What one nanobody's mutations suggest about binding a winged helix protein

The target is the ArnR1-like winged helix-turn-helix domain-containing protein from Chloroflexota.

Target sequence: MRLRDAHKALLIALQAGSRLQVHRDLDGAKIYQLHALGDATSQELPAAMVMYLERHGLIESNLKFPAATFLLTDKGVQLAAQLSGSSRTPMGPRNFSE

Starting nanobody sequence: QVQLQESGGGLVQPGGSLRLSCAASGRTFSSYAMSWFRQAPGKEREFVATALGSDGRTFYADSVQGRFTVSRDNAKNTVYLQMNSLKPEDTAVYYCAITKVTANLKLTSYWGQGTQVTVSS

The predicted pose of the binder on its target:
Amino acid sequence: MRLRDAHKALLIALQAGSRLQVHRDLDGAKIYQLHALGDATSQELPAAMVMYLERHGLIESNLKFPAATFLLTDKGVQLAAQLSGSSRTPMGPRNFSE
Amino acid sequence: QVQLQESGGGLVQPGGSLRLSCAASGRTFSSYAMSWFRQAPGKEREFVATALGSDGRTFYADSVQGRFTVSRDNAKNTVYLQMNSLKPEDTAVYYCAITKVTANLKLTSYWGQGTQVTVSS
Repeated sequence: MRLRDAHKALLIALQAGSRLQVHRDLDGAKIYQLHALGDATSQELPAAMVMYLERHGLIESNLKFPAATFLLTDKGVQLAAQLSGSSRTPMGPRNFSE
Repeated sequence: QVQLQESGGGLVQPGGSLRLSCAASGRTFSSYAMSWFRQAPGKEREFVATALGSDGRTFYADSVQGRFTVSRDNAKNTVYLQMNSLKPEDTAVYYCAITKVTANLKLTSYWGQGTQVTVSS
């Protein structure tokens, strides 16, 4: 399994409380939206990114109607924790992006 | 501006207990996940525990599962880490952290200054 930076960021975002939802458009195609915690806006994520993480058992759908939410699995939580801990982080309060 | 202040560290004997606190200021964080990390000398920082604000779920590293409990008091904007059955391996500086995600999956992290926990006979 190879993870790109965007996969790692999504796992960390879900651990940090962001919510990943799936909706269907009028043609039945799935649309994946990430809602950042404390942010009124969302960002659409590529289906391939979400499906890759699901296929590797890192996230799973809660299967709710009319829109499902993806949750970290136990494997996903452990990997997100390792990724969060490995980033270089300055001491004290500041913004950090990786 | 966000500020996180850890407290409650100290020296304790193996098998003992400590309760760490992390008070957040500058804004309310009731909806944000609040996490604990630790770093021992010469080692990389490692995840310890997190408490989600939105639904009350908690997550723990395998090394502390069953011994540590994270909780939060949203009225005081504070997260706690109850540490029981402490071992010398738990010796580290413990940090409180909040991570936000922004556009294009960019992450912003806020960290406290840390509190020392020493487990020694």

Nothing here was measured in the laboratory: the structures and the binding outcomes alike are computational predictions. Residues are numbered sequentially along each chain shown.

The first variant carried two mutations, Phe59His and Thr108Pro, in the starting nanobody, which served as the first parent. The binder's Phe59, in the second binding loop (CDR2), packed against Val77 of the target. Its Thr108, in the third loop (CDR3), only grazed the target's Asn95. The variant underperformed the parent in silico, so the parent was kept. Neither new residue could be placed reliably, so their contacts are unknown. One plausible reason is that histidine, smaller and more polar than phenylalanine, is a poorer partner for a nonpolar valine, though the proline may have contributed too.

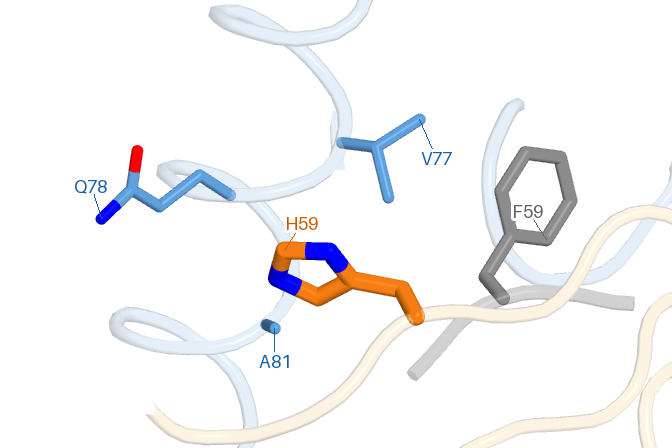
Close-up of Phe59His, with the old side chain in gray, the new one in orange, and the target's Val77, Gln78 and Ala81 in blue. The close-ups each come from a single predicted structure, whose polar contacts are dashed; some don't hold up in repeat predictions, and the text doesn't count them.

Next came Val101Thr with Ala103Thr, both in CDR3. In the parent, the binder's Val101 sat against Ala13 and Ala36 of the target, while its Ala103 made only slight contact with the target's Gln43. In silico, this variant also underperformed, and the parent stayed in place. The model gave no dependable position for either threonine. Threonine is close to valine in size but brings a hydroxyl group, which may be unwelcome beside two alanines. The pair was tested together, so the blame cannot be divided.

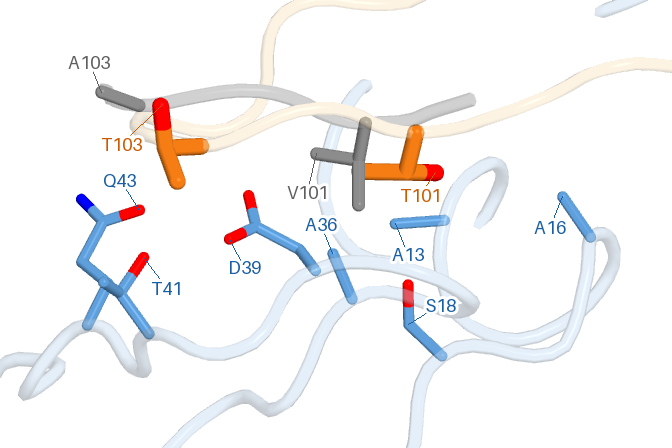
Close-up of Val101Thr and Ala103Thr, with the target's Ala13, Ala16, Ser18, Ala36, Asp39, Thr41 and Gln43.

The same valine was then changed differently, in a variant combining Val101Pro with Leu107Ala. Besides the contacts of Val101 with the target's Ala13 and Ala36, this touched the binder's Leu107, which packed on Ala9 and Ile12 of the target. Once more the parent outperformed the variant in silico and was retained. Where the new side chains would sit was left unresolved. Cutting leucine back to alanine removes nonpolar bulk that had faced Ala9 and Ile12, which may account for some of the loss. The proline's share is unknown.

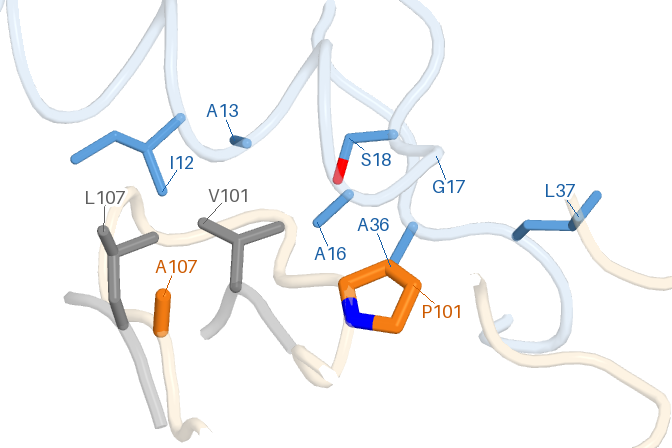
Close-up of Val101Pro and Leu107Ala, with the target's Ile12, Ala13, Ala16, Gly17, Ser18, Ala36 and Leu37.

Leu107Asn followed as a single mutation, so whatever happened could be assigned to position 107. The parent's Leu107 still packed on the target's Ala9 and Ile12. The variant underperformed in silico, and leucine remained. The prediction did not settle on a trustworthy position for the asparagine. Asparagine is polar, and the likeliest explanation is that it suits this nonpolar patch less well than leucine does.

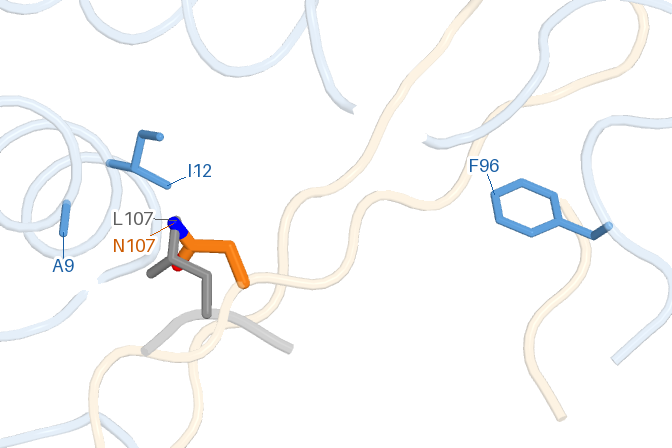
Close-up of Leu107Asn, with the target's Ala9, Ile12 and Phe96.

The next variant paired Leu52Val in CDR2 with Thr99Gly in CDR3. The binder's Leu52 had only a light touch on Gln15 and Gly17 of the target, whereas its Thr99 packed on the target's Ala16. Against the parent, the pair underperformed in silico, and neither mutation was carried forward. No firm contacts could be read for the replacements. Glycine has no side chain to offer Ala16, which may have mattered, but the valine cannot be ruled out as a cause.

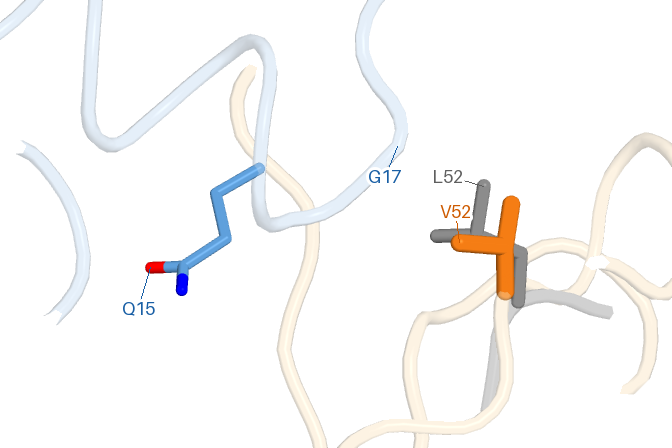
Close-up of Leu52Val, the variant laid onto the parent's pose, with the target's Gln15 and Gly17.

Ser31Gln, in the first loop (CDR1), was then combined with Thr108Gly. Both original residues were marginal: the binder's Ser31 brushed Leu37 of the target, and its Thr108 brushed Asn95. The variant nonetheless underperformed the parent in silico, so serine and threonine stayed. Its predicted pose was too uncertain to show what the new residues did. The parent's slight contacts do not explain the result.

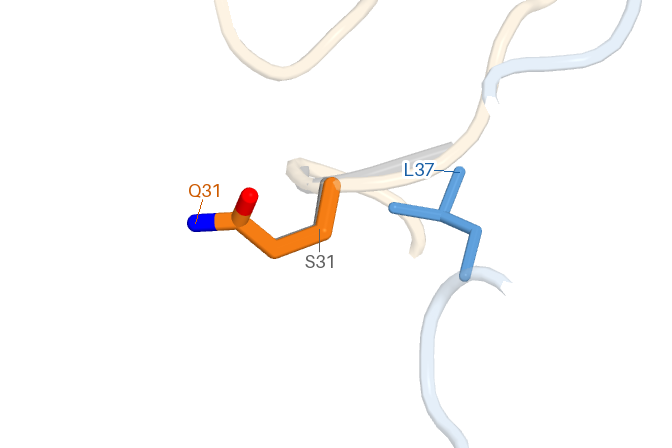
Close-up of Ser31Gln, the variant laid onto the parent's pose, with the target's Leu37.

Leu105Met and Lys106Asp were tried together in CDR3. The binder's Leu105 packed on Ala6, Leu10, Leu45 and Met49 of the target, and its backbone hydrogen-bonded to the target's Gln43. Lys106 had no steady contact with the target. The parent came out ahead, the variant underperforming in silico. No reliable placement emerged for the methionine or the aspartate. Methionine is nonpolar like leucine, and Lys106 was not engaged, so the contacts do not say why the pair failed to help.

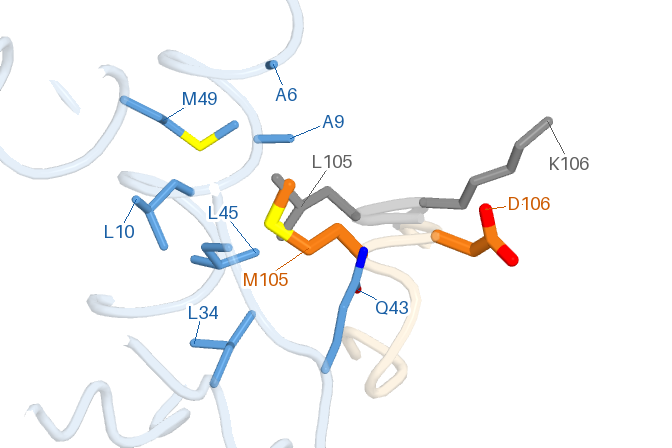
Close-up of Leu105Met and Lys106Asp, with the target's Ala6, Ala9, Leu10, Leu34, Gln43, Leu45 and Met49.

Tyr32Asp changed a single CDR1 residue. The parent's Tyr32 packed against Leu37 and Gly38 of the target. In silico the variant underperformed, and tyrosine was kept. The new residue's contacts could not be determined. A probable reason is that aspartate puts a negative charge where a large ring had covered a nonpolar leucine.

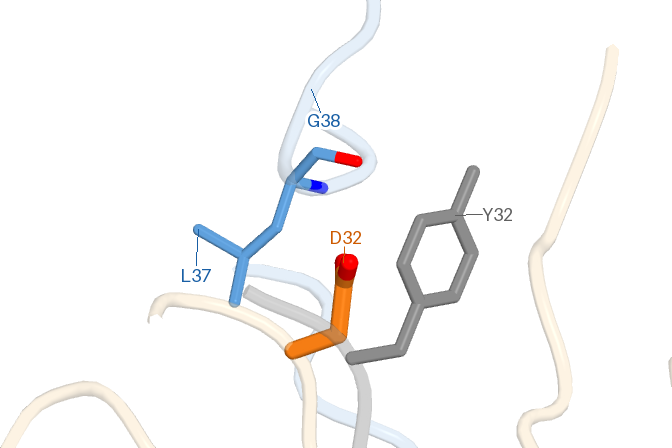
Close-up of Tyr32Asp, with the target's Leu37 and Gly38.

Tyr32Leu tested a nonpolar replacement at the same position, this time alongside Arg57Thr in CDR2. Tyr32 made the contacts just described, and the binder's Arg57 lightly touched the target's Leu71. This variant, too, underperformed the parent in silico and was set aside. Neither new side chain had a well-supported position. Leucine is nonpolar, so polarity at position 32 cannot be the whole story, and the accompanying threonine leaves the cause open.

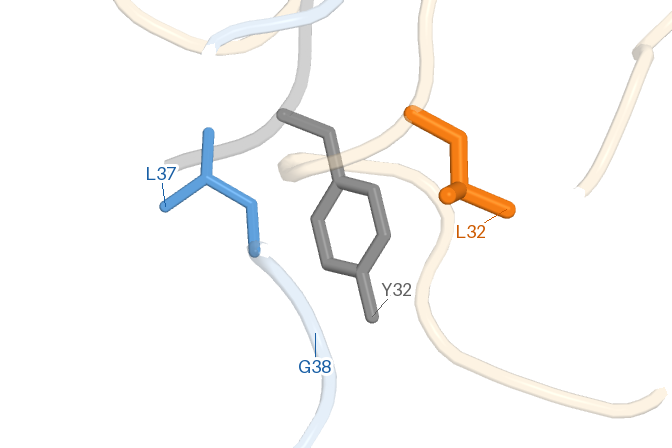
Close-up of Tyr32Leu, with the target's Leu37 and Gly38.

Ser54Tyr in CDR2 was joined with Thr108Asp in CDR3. The binder's Ser54 had no steady contact with the target, and Thr108 still just grazed Asn95. This variant outperformed the parent in silico and became the new parent, carrying Tyr54 and Asp108 forward. In the model, Tyr54 packed on the target's Arg19, while Asp108 had no steady contact. Elsewhere, the binder's Val2 gained a backbone-to-backbone hydrogen bond with the target's Phe96, and its Arg27 packed on and formed a salt bridge with Glu98; Phe37 lost its packing on Gly85. Tyrosine's added aromatic surface against Arg19 may have helped, but the two mutations were not separated.

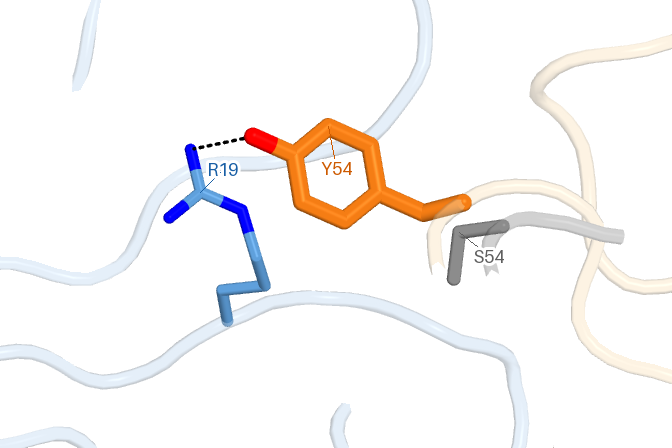
Close-up of Ser54Tyr, with the target's Arg19.

On this new parent, Tyr32Met was combined with Phe59Tyr. The binder's Tyr32 now packed on Leu37, Gly38 and Phe96 of the target and hydrogen-bonded to Glu98, while Phe59 packed on Val77. The variant outperformed its parent in silico, and both mutations were kept. Met32 retained only the packing on Leu37. Tyr59, however, packed on the target's Gln15, Leu72 and Val77, and its side chain hydrogen-bonded to the backbone of Leu72. Nearby, the binder's Thr50 packed on Gln15 and hydrogen-bonded to its backbone, and Leu52 packed on Gly17, although Ala33 lost Ala16. Tyrosine keeps phenylalanine's ring and adds a hydroxyl able to hydrogen-bond, a plausible source of the gain, though Met32 may have contributed.

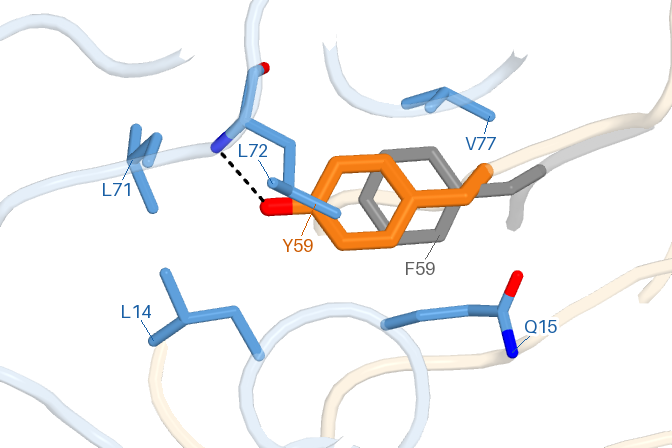
Close-up of Phe59Tyr, with the target's Leu14, Gln15, Leu71, Leu72 and Val77.

Met32Trp and Ser109Gln were tested next. The parent's Met32 packed on the target's Leu37, and its Ser109, late in CDR3, skimmed Thr89 and Arg94. Here the variant underperformed by a wide margin in silico, so methionine and serine remained. The model offered no credible pose from which to read new contacts. Tryptophan is much bulkier than methionine and may not have fitted, but the glutamine was present as well.

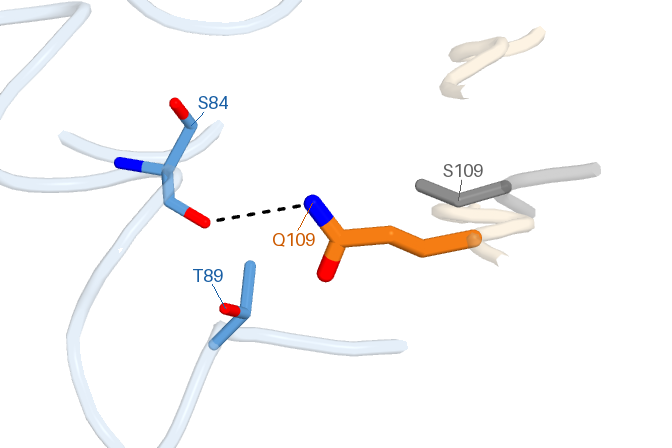
Close-up of Ser109Gln, with the target's Ser84 and Thr89.

Thr99Asn was paired with Leu105Gly, both in CDR3. In the parent, Thr99 packed on the target's Ala16. Leu105 packed on Ala6, Leu45 and Met49, with its backbone hydrogen-bonded to Gln43. The parent outperformed this variant in silico by a large margin and was retained. The new residues' positions could not be trusted. Glycine strips away the whole nonpolar side chain that had faced Ala6, Leu45 and Met49, probably a substantial loss, but the asparagine's part was not isolated.

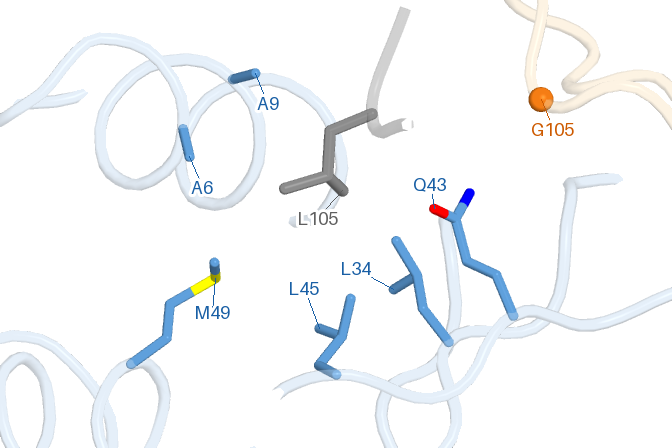
Close-up of Leu105Gly, the variant laid onto the parent's pose, with the target's Ala6, Ala9, Leu34, Gln43, Leu45 and Met49.

Another variant replaced two tyrosines, through Tyr54Gln and Tyr110Arg. The binder's Tyr54 now packed on the target's Arg19, Thr69 and Leu71, and its Tyr110 on Asn95 and Phe96. In silico the variant underperformed, leaving both tyrosines in the parent. Neither replacement held a steady contact, and the modelled binder shifted on the target. Ala33 gained Ala16, Phe37 gained Gly85, and the side chain of Arg45 hydrogen-bonded to the backbone of Ser86. In exchange, Val2 lost Phe96, Phe47 lost Gln15, and Thr50 lost its hydrogen bond to Gln15's backbone. Losing two aromatic surfaces together is a reasonable explanation, without showing which mattered more.

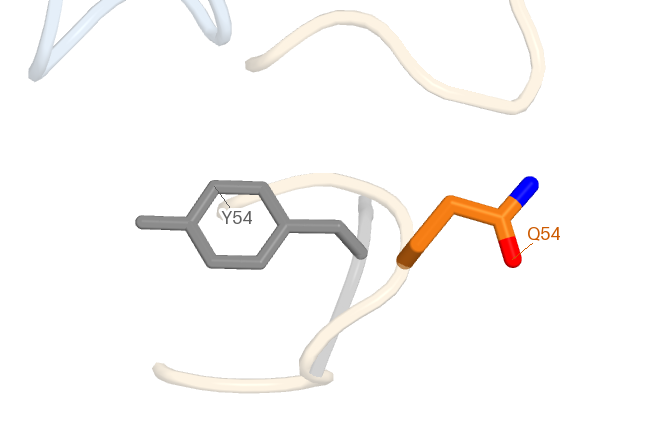
Close-up of Tyr54Gln, the parent binder laid onto the variant's pose, with no target residue close enough to be drawn.

Ser109Asp was made alone. The parent's Ser109 only skimmed Thr89 and Arg94 of the target. The variant outperformed the parent in silico, and Asp109 was carried forward. It packed on the target's Arg88 and formed a salt bridge with it, while its backbone hydrogen-bonded to Arg94. Gln1 also gained a hydrogen bond to Asn95, Phe37 packed on Arg88, and Arg57 formed a salt bridge with Glu60; Val101 lost Leu34 and Leu107 lost Ala9. The attraction between a negative aspartate and a positive arginine probably explains much of the gain.

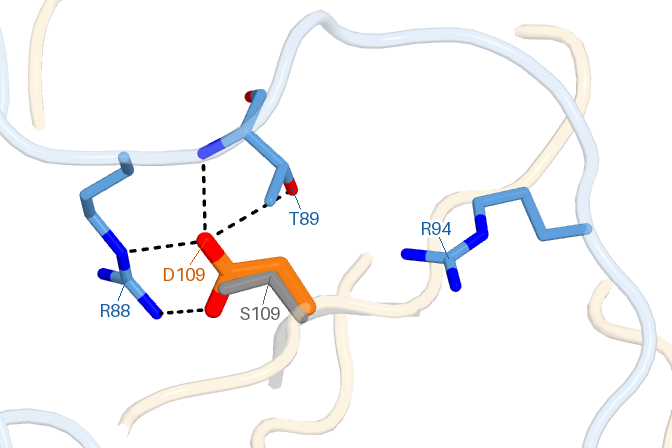
Close-up of Ser109Asp, with the target's Arg88, Thr89 and Arg94.

Arg57Ile and Ala103Gly came together on that parent. The binder's Arg57 now packed on the target's Leu71 and held the salt bridge with Glu60; Ala103 merely touched Gln43. The variant outperformed the parent in silico, so both mutations entered the new parent. Ile57 kept the packing on Leu71 but gave up the salt bridge, and Gly103 lightly touched Asp39 and Gln43. The binder's Lys100 gained packing on Leu37, and Val101 a backbone-to-backbone hydrogen bond with the same residue. Isoleucine's nonpolar side chain may suit Leu71 well, though the glycine could equally have contributed.

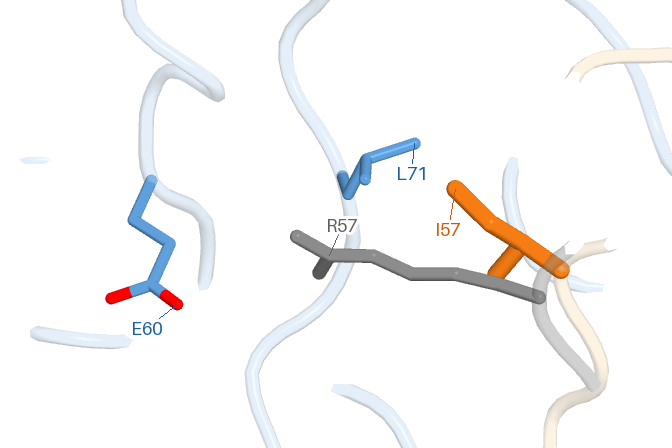
Close-up of Arg57Ile, with the target's Glu60 and Leu71.

Tyr54Phe removed just one hydroxyl group. The parent's Tyr54 packed on Arg19, Thr69 and Leu71 of the target. In silico the variant neither outperformed nor underperformed: it matched the parent, which was kept. Phe54 packed on the same three residues, and the binder's Asp55 gained a salt bridge with the target's Lys64. The likely reading is that the aromatic ring matters here more than the hydroxyl.

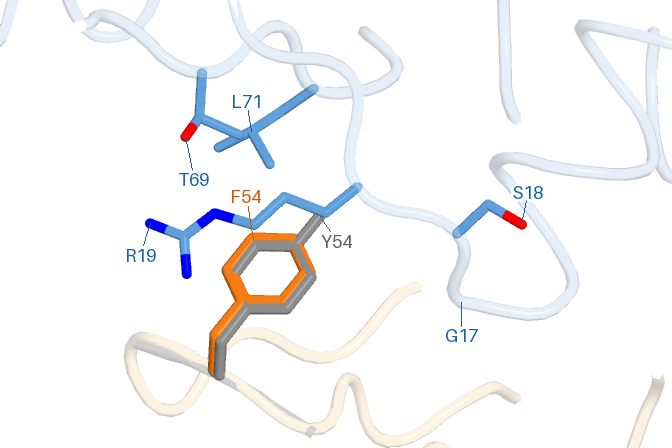
Close-up of Tyr54Phe, with the target's Gly17, Ser18, Arg19, Thr69 and Leu71.

The best design overall was therefore the parent of that last variant. It carries Tyr32Met, Ser54Tyr, Arg57Ile, Phe59Tyr, Ala103Gly, Thr108Asp and Ser109Asp, and it outperformed the starting nanobody by a wide margin in silico.

Final nanobody sequence: QVQLQESGGGLVQPGGSLRLSCAASGRTFSSMAMSWFRQAPGKEREFVATALGYDGITYYADSVQGRFTVSRDNAKNTVYLQMNSLKPEDTAVYYCAITKVTGNLKLDDYWGQGTQVTVSS

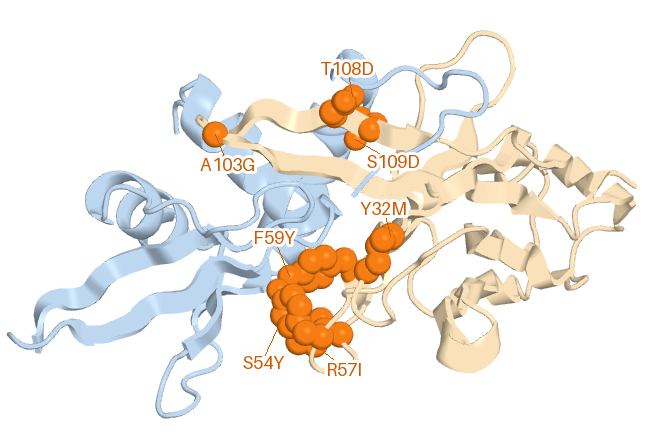
The whole final complex, with the target in pale blue, the binder in pale orange, and the side chains that differ from the start shown as orange spheres.

For this target, the predictions favor a nonpolar CDR3 core. In the final model, the binder's Val101 packs on Ala13 and Ala36, Leu105 on Ala9, Leu10 and Leu45, and Leu107 on Ile12 and Ala13. Keeping these residues is the safer choice. Asparagine at 107 underperformed by itself; the other replacements at these three positions also underperformed, but always in company.

They also favor an aromatic residue at position 54, where tyrosine and phenylalanine performed alike beside Arg19, Thr69 and Leu71. Tyrosine at 59 combines packing on Gln15, Leu72 and Val77 with a hydrogen bond to Leu72's backbone. Isoleucine at 57 suits Leu71. The benefits of Tyr59 and Ile57 were seen only in combination with other mutations.

Near the target's Arg88 and Arg94, negative charge looks useful. Asp109 has the clearest support because it was tested alone. Asp108 forms a salt bridge with Arg94 in the final model, but it arrived together with Tyr54, so its own value is less certain.

Position 32 calls for caution. Methionine packs on Leu37 in the final design, yet leucine did not help in its own pairing, so being nonpolar is not enough. Aspartate there underperformed alone, and tryptophan belonged to a pair that did far worse. Overall, the predictions advise against polar or shortened side chains in the CDR3 core, charge against Leu37 at position 32, and the loss of the aromatic ring at position 54.